Tuning a nanobody interface against a short-chain dehydrogenase/reductase

The target is a short-chain dehydrogenase/reductase (SDR) from Burkholderiaceae: MSNLEGKVAVVTGGTGGIGKGVALQLAAAGATVVISGRSVAKADAVLAELRQSGATADFIAGDVRSKDDMTALAEETASRYGGIDIVVANAGGNDDEARSPQVRGPFVEIDLARVAAVVAENTSAKLLPVQAALPFMRPRGGGSVIFLTSEGGRVPTPGQTAVSTFAGGLIRASKVIARELARDRIRVNCVCVTVVRDSPSWEAVFGEASKVSEHHRKQYEKIVAGCPLGVAAPTDIGRVVAFLASDESAYLTGATLSPTGGLTIH

The starting binder is a 115-residue nanobody: QLQLVESGGGLVQAGGSMRLSCAASRNIDDDSVGWHRQAPGKQRELVAFIYDGDTYYADSVKGRFTISRDNTKNTVYLQMNSLKVEDTAVYYCAAFDYEDVKMYWGQGTQVTVSS

Modelled complex:
Amino acid sequence: MSNLEGKVAVVTGGTGGIGKGVALQLAAAGATVVISGRSVAKADAVLAELRQSGATADFIAGDVRSKDDMTALAEETASRYGGIDIVVANAGGNDDEARSPQVRGPFVEIDLARVAAVVAENTSAKLLPVQAALPFMRPRGGGSVIFLTSEGGRVPTPGQTAVSTFAGGLIRASKVIARELARDRIRVNCVCVTVVRDSPSWEAVFGEASKVSEHHRKQYEKIVAGCPLGVAAPTDIGRVVAFLASDESAYLTGATLSPTGGLTIH
Amino acid sequence: QLQLVESGGGLVQAGGSMRLSCAASRNIDDDSVGWHRQAPGKQRELVAFIYDGDTYYADSVKGRFTISRDNTKNTVYLQMNSLKVEDTAVYYCAAFDYEDVKMYWGQGTQVTVSS
Repeated sequence: MSNLEGKVAVVTGGTGGIGKGVALQLAAAGATVVISGRSVAKADAVLAELRQSGATADFIAGDVRSKDDMTALAEETASRYGGIDIVVANAGGNDDEARSPQVRGPFVEIDLARVAAVVAENTSAKLLPVQAALPFMRPRGGGSVIFLTSEGGRVPTPGQTAVSTFAGGLIRASKVIARELARDRIRVNCVCVTVVRDSPSWEAVFGEASKVSEHHRKQYEKIVAGCPLGVAAPTDIGRVVAFLASDESAYLTGATLSPTGGLTIH
Repeated sequence: QLQLVESGGGLVQAGGSMRLSCAASRNIDDDSVGWHRQAPGKQRELVAFIYDGDTYYADSVKGRFTISRDNTKNTVYLQMNSLKVEDTAVYYCAAFDYEDVKMYWGQGTQVTVSS
């Protein structure tokens, strides 16, 4: 198990799905974990689990699309815990809109104005928390930034023009940021996920109140069938993130990992 | 996999006492084992846990509730004394497995405190 004792981590979108799994894994590795999200009610339940694990854990509400909110998140985290060592940029900007048939679907049928808005929102959501944290990471003498995004940024999936755009762009941007922040000893790596159990995408497709097209559902069924190592749990992703957060990966920056259970090969 | 089965809930008058039990399907000596509760219309909250001999209690139950473990039976207990109407909730046993990095939950047992 990776050792993160004495480290302070910020996890955006940490109140459910992959973000919760990441938060639990970082806490089990010894980090102080600050989760962020919009829902106080969901946060209380996650905090209870983190604290039963023995971790120091906290919640700071904020919208990842708001520069002011991400500034406040970073400042309050640093005020309470002395700085920031790890940033996991997990929250998306507007996941419901990104799943809309007018955004996810055949290129000839999608609404490109709505696609452009989703791209902008998802890009801001990933970048703002990282930029806001930098003033509190640099005094620590180093750190680790992990961008979580979609495998759709690495492989062409029909209907994923919007996802391919913002995830592909984030993968490239993460390498630019990694080169710039290396002088500060801050590593920057990207984790590209496919279907993960108990994620918002999983629930949107397989949940009781599914709202996705039959085409979208069939794509997910093929993905589930095509994972040689089975469908990941959030904790499977959390272990990869904890490794990237730890000194065990001190020589990795600018990397992109696809923990897809063998669905994709790069 | 870890299975947890709660028992001991029911109806009790305010000021009364009740003991909840949580039986585990395997040895739980290395786990953090605790109790959460969920009152109607509220979020689930941590009540108490025991790990490696150390105990935690929420402020609302300190001095009234005691968590304990019987290692020979793979069982954790919650002794609830001086019960209040506000203690009415479904009580869930939960174990955090440090090897799996996962919380396991029981199905819950109802505790109802009448005035």

The site is mostly helical and centres on target Q52. Binder S32 in CDR1, H36 in the framework and the backbone of A94 in CDR3 hydrogen-bond to this glutamine, while binder L46, F49 and M103 surround it. CDR3 also covers target L24, Q25, A28 and S53, and its backbone reaches target R239. Numbering is sequential along each chain and follows no antibody scheme.

Nothing here is measured; all structures and outcomes are predictions. Each candidate is made from, and compared with, the best design so far, called the parent sequence.

The first candidate carries F96Y/Y98R in CDR3, and the prediction is a setback. In the parent sequence, binder F96 rests against target A28 and S53, and binder Y98 hydrogen-bonds to the S53 backbone. The candidate has no reliable placement on the target. Added polarity may suit this patch poorly, but neither edit can be blamed alone.

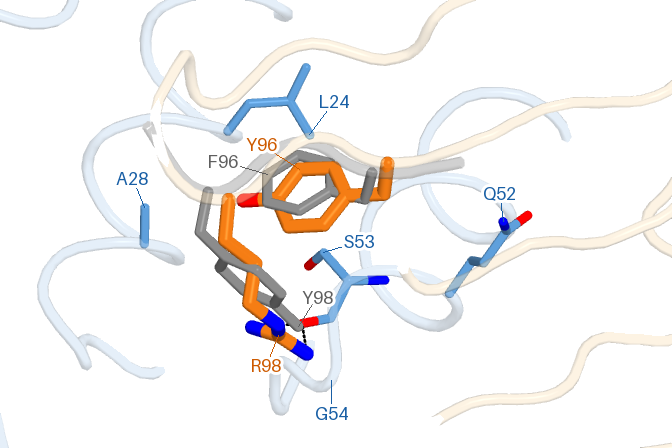
F96Y/Y98R, with old side chains in gray, new ones in orange, and target L24, A28, Q52, S53 and G54 in blue. In every panel, a dashed line is a polar contact in that particular model; the text goes by what most predictions agree on, which may be fewer bonds.

For S32Q/M103Y, the computed verdict is detrimental. Binder S32 exchanges hydrogen bonds with target Q52, and binder M103 in CDR3 lies against target E49 and Q52. With both enlarged, no clear binding mode emerges, perhaps because room around Q52 is limited.

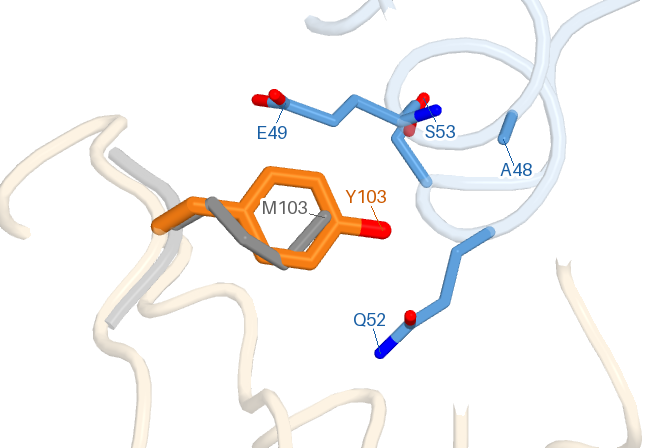
M103Y, overlaid on the parent pose beside target A48, E49, Q52 and S53.

The CDR3 pair F96R/V101I compromises predicted affinity for the target. Binder F96 and V101 both touch target A28, with the valine also meeting L24 and Q25. The candidate cannot be placed with confidence. A charge beside this largely nonpolar patch is a plausible cause, although the longer isoleucine may contribute.

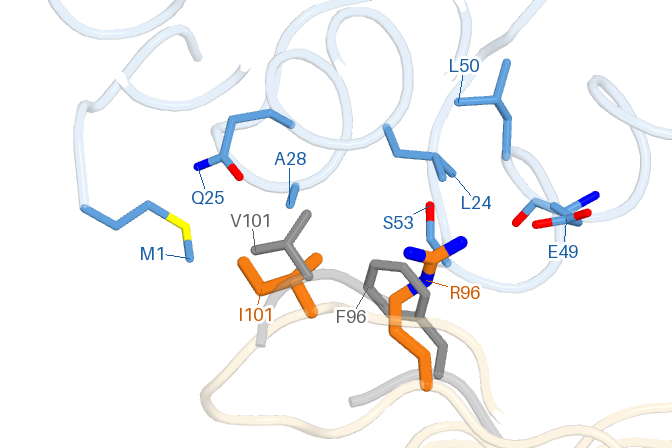
F96R/V101I, overlaid on the parent pose near target L24, Q25, A28 and S53.

After Y98F, the predicted affinity is about the same. Removing the hydroxyl removes the hydrogen bond to the backbone of target S53, but the ring still leans on that residue. In this background, the ring appears to suffice. The parent sequence keeps Y98.

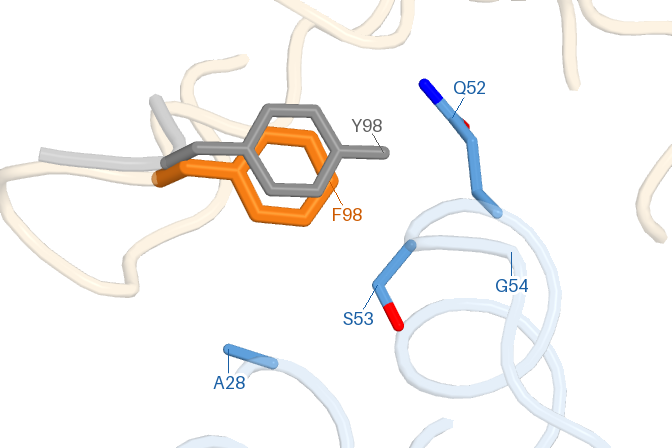
Y98F beside target A28, Q52, S53 and G54.

With F49T/A94Y in place, modelled binding falls. Binder F49 in CDR2 and A94 in CDR3 both engage target Q52, through the ring and the backbone respectively. The candidate finds no dependable orientation, which could reflect lost aromatic cover, crowding by the tyrosine, or both.

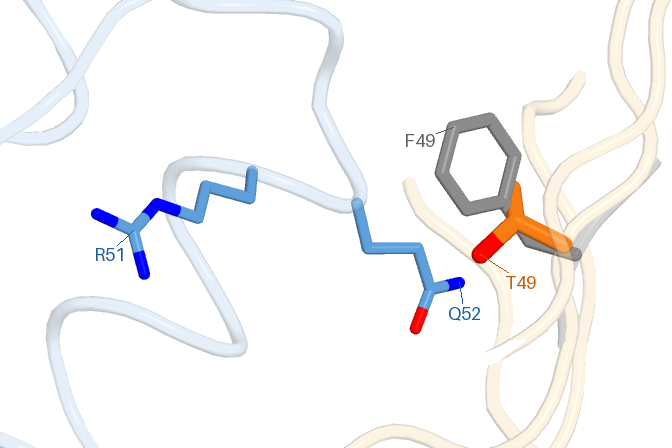
F49T, overlaid on the parent pose beside target R51 and Q52.

The CDR2 edit Y51I amounts to a predicted improvement. Neither the tyrosine nor the isoleucine touches the target consistently, so contacts do not explain the gain. An effect on the nanobody's own conformation is possible. Y51I enters the parent sequence.

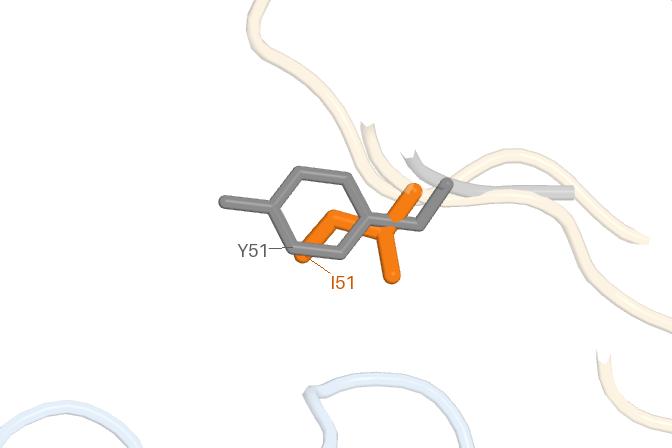
Y51I, with no target residue close enough to be drawn.

For E99D in CDR3, the computed verdict is strongly detrimental. Binder E99 hydrogen-bonds to target R239 through its backbone, which aspartate could in principle also do, yet the candidate has no well-defined binding mode. The charge is unchanged, so the shorter side chain may alter the loop's shape or its reach toward the arginine.

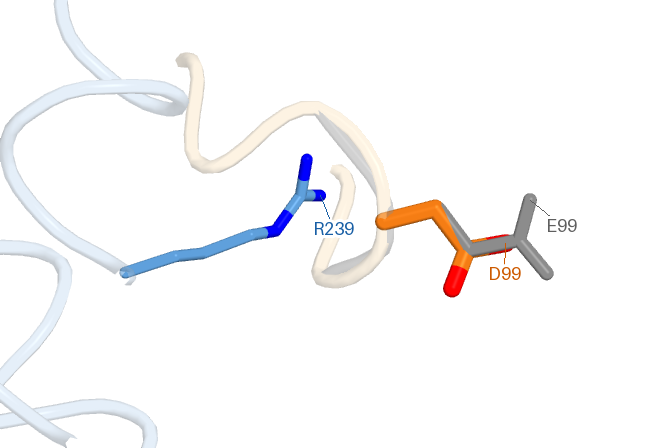
E99D, overlaid on the parent pose beside target R239.

The Y98F edit, now made alongside I51, severely compromises predicted affinity. Binder Y98 touches and hydrogen-bonds to target S53 as before, but this time the phenylalanine variant cannot be placed reliably. The contacts do not explain the difference from its earlier neutral result, a warning that outcomes may not transfer between backgrounds.

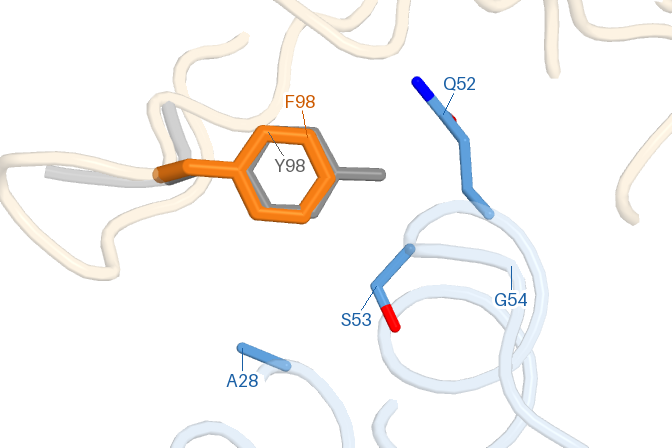
Y98F, overlaid on the parent pose near target A28, Q52, S53 and G54.

With A94H/M103K in place, expected binding falls sharply. In the parent sequence, the A94 backbone bonds to target Q52 and M103 lies across target E49 and Q52; the candidate forms no convincing complex. Lysine might seem a natural partner for E49, but a bulky histidine, a partly buried charge, or both may outweigh any attraction.

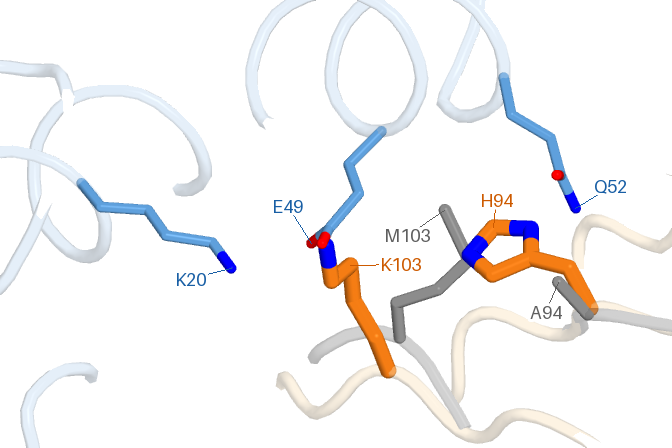
A94H/M103K, overlaid on the parent pose near target K20, E49 and Q52.

For D52K/Y98F, the prediction is a large improvement. Binder position 52, in CDR2, makes no steady target contact as either residue. Binder F98 gives up the hydrogen bond but touches target A28 as well as S53, and binder F49 gains contact with target G54. Because Y98F alone fares badly on this same parent sequence, D52K accounts for the difference, perhaps through overall charge or loop conformation. Both edits are carried forward.

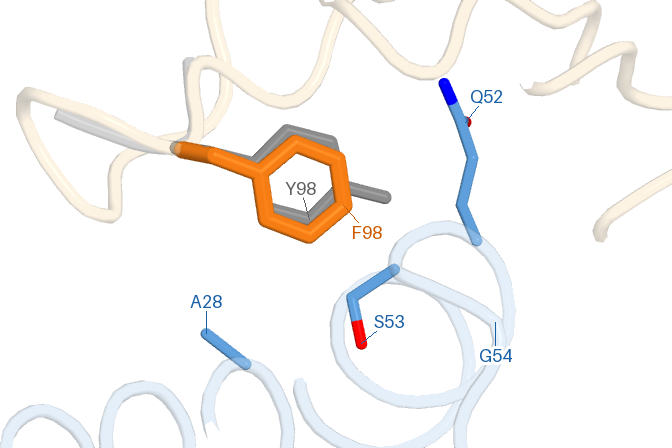
Y98F, shown with target A28, Q52, S53 and G54.

On F98N, the computed verdict is detrimental. The binder's ring covers target A28 and S53, whereas asparagine only grazes target M1. Binder V101 picks up contact with target A28, while binder F49 loses target G54. A small polar side chain seems unable to replace the ring's broad surface.

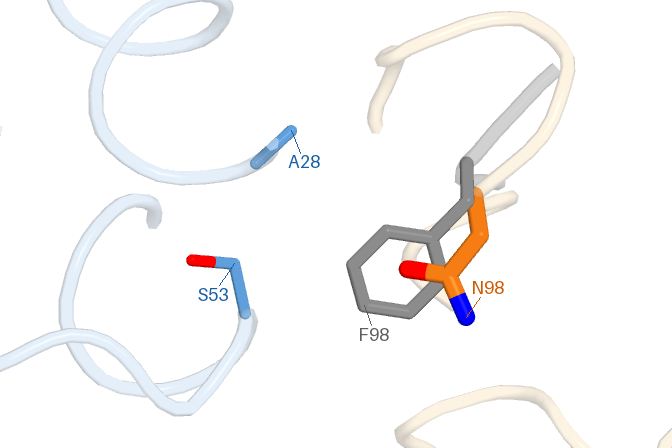
F98N beside target A28 and S53.

The D54K edit in CDR2 boosts predicted affinity for the target. Neither residue at this binder position makes a lasting target contact, so the cause is uncertain. Like D52K, it exchanges an acid for a base, which suggests that a less negative CDR2 helps. D54K joins the parent sequence.

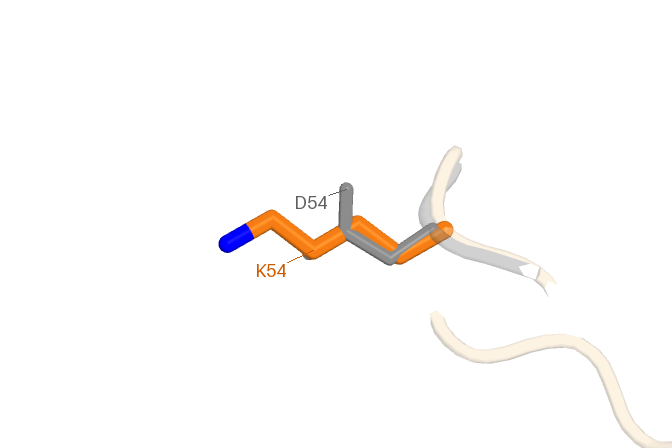
D54K, with no target residue near enough to appear.

After F49N, the predicted affinity is far lower. Binder F49 now spans target R51, Q52 and G54, and with asparagine the nanobody has no settled position. The short amide probably cannot cover this stretch as an aromatic ring does.

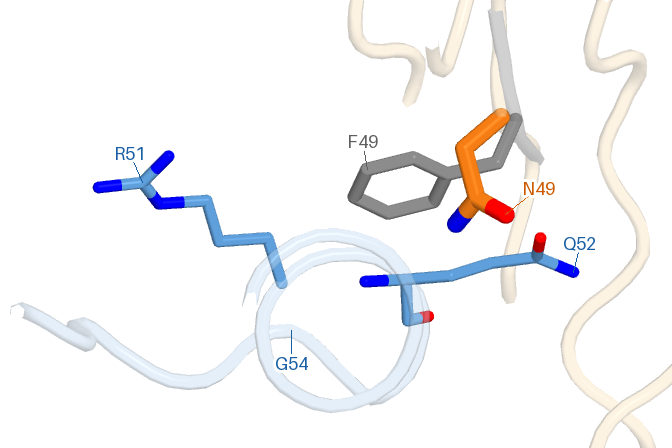
F49N, overlaid on the parent pose beside target R51, Q52 and G54.

With V101Y in place, modelled binding falls steeply. Binder V101 nestles among target L24, Q25, A28 and T235, while the tyrosine variant has no trustworthy placement. A recess that fits valine is probably too tight for a phenol ring.

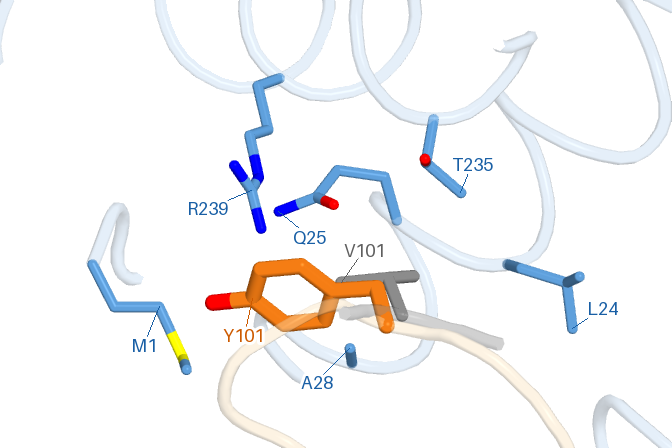
V101Y among target M1, L24, Q25, A28, T235 and R239.

The reversion F98Y is predicted to be a neutral change. Tyrosine keeps the contacts with target A28 and S53 and restores the hydrogen bond to the S53 backbone, while binder F49 loses touch with target G54. Either ring appears to serve in this background, and the parent sequence keeps F98.

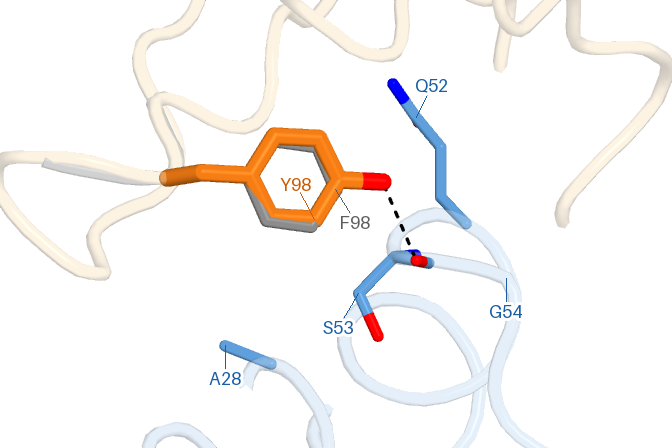
F98Y beside target A28, Q52, S53 and G54.

For F49K/F96R, the computed verdict is strongly detrimental. Binder F49 covers target R51, Q52 and G54, and binder F96 covers target L24, A28 and S53. With both rings replaced by flexible cations, no clear complex is predicted. The edits cannot be separated, but positive charge seems unhelpful when it displaces aromatic contacts.

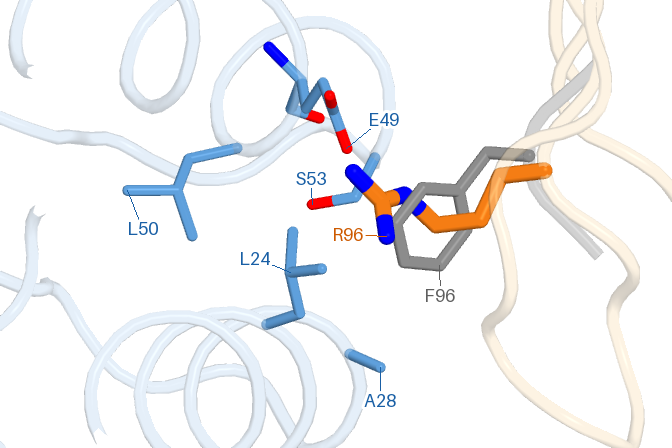
F96R, overlaid on the parent pose near target L24, A28, E49, L50 and S53.

The F49Y edit leaves predicted affinity about where it is. The binder's ring still lies over target R51, Q52 and G54, and tyrosine adds a hydrogen bond to the R51 backbone. That bond may only repay the cost of taking the hydroxyl out of water. The parent sequence keeps F49.

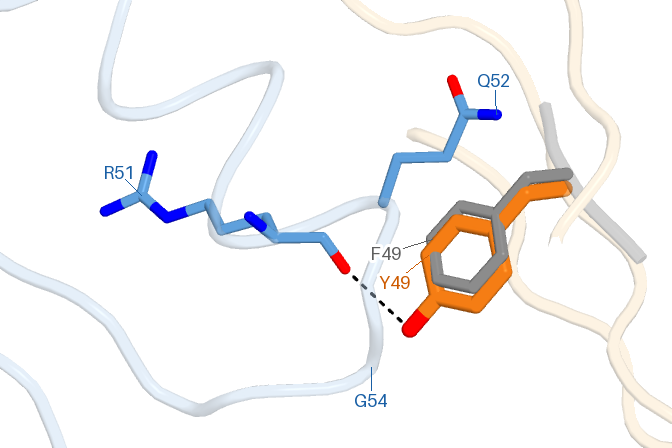
F49Y beside target R51, Q52 and G54.

The best design overall carries Y51I/D52K/D54K/Y98F. It ranks far above the start in the predictions, and its interface is modelled with confidence.

Its sequence is: QLQLVESGGGLVQAGGSMRLSCAASRNIDDDSVGWHRQAPGKQRELVAFIIKGKTYYADSVKGRFTISRDNTKNTVYLQMNSLKVEDTAVYYCAAFDFEDVKMYWGQGTQVTVSS

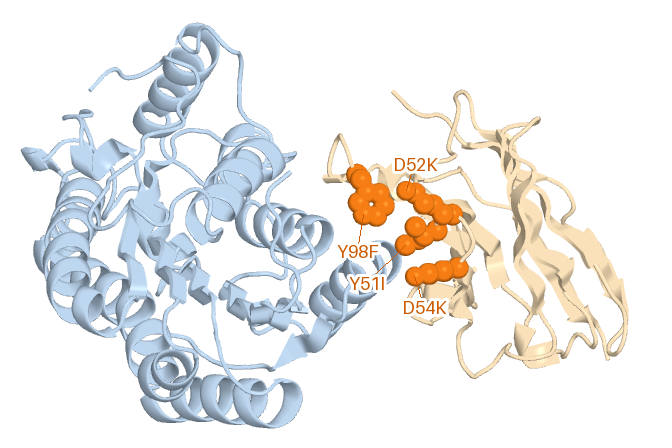
The whole final complex, with the target in pale blue, the binder in pale orange and side chains that differ from the start as orange spheres.

The predictions favor a binder that closely surrounds target Q52. Binder S32, H36 and the A94 backbone supply hydrogen bonds, L46 and M103 supply nonpolar contact, and position 49 does best with an aromatic ring, either phenylalanine or tyrosine. Over the patch around target A28, they favor binder F96, a compact V101 and a ring at 98, where the choice between phenylalanine and tyrosine depends on the background. Binder position 99, whose backbone meets target R239, prefers glutamate to aspartate.

Away from direct contact, the predictions favor isoleucine at binder position 51 and lysines at 52 and 54. They disfavor small polar replacements for the rings at binder 49 and 98, and a large ring at 101. On the less direct evidence of paired edits, they also disfavor added bulk at binder 32, 94 and 103, and positive charges in place of the interface's aromatic or nonpolar side chains.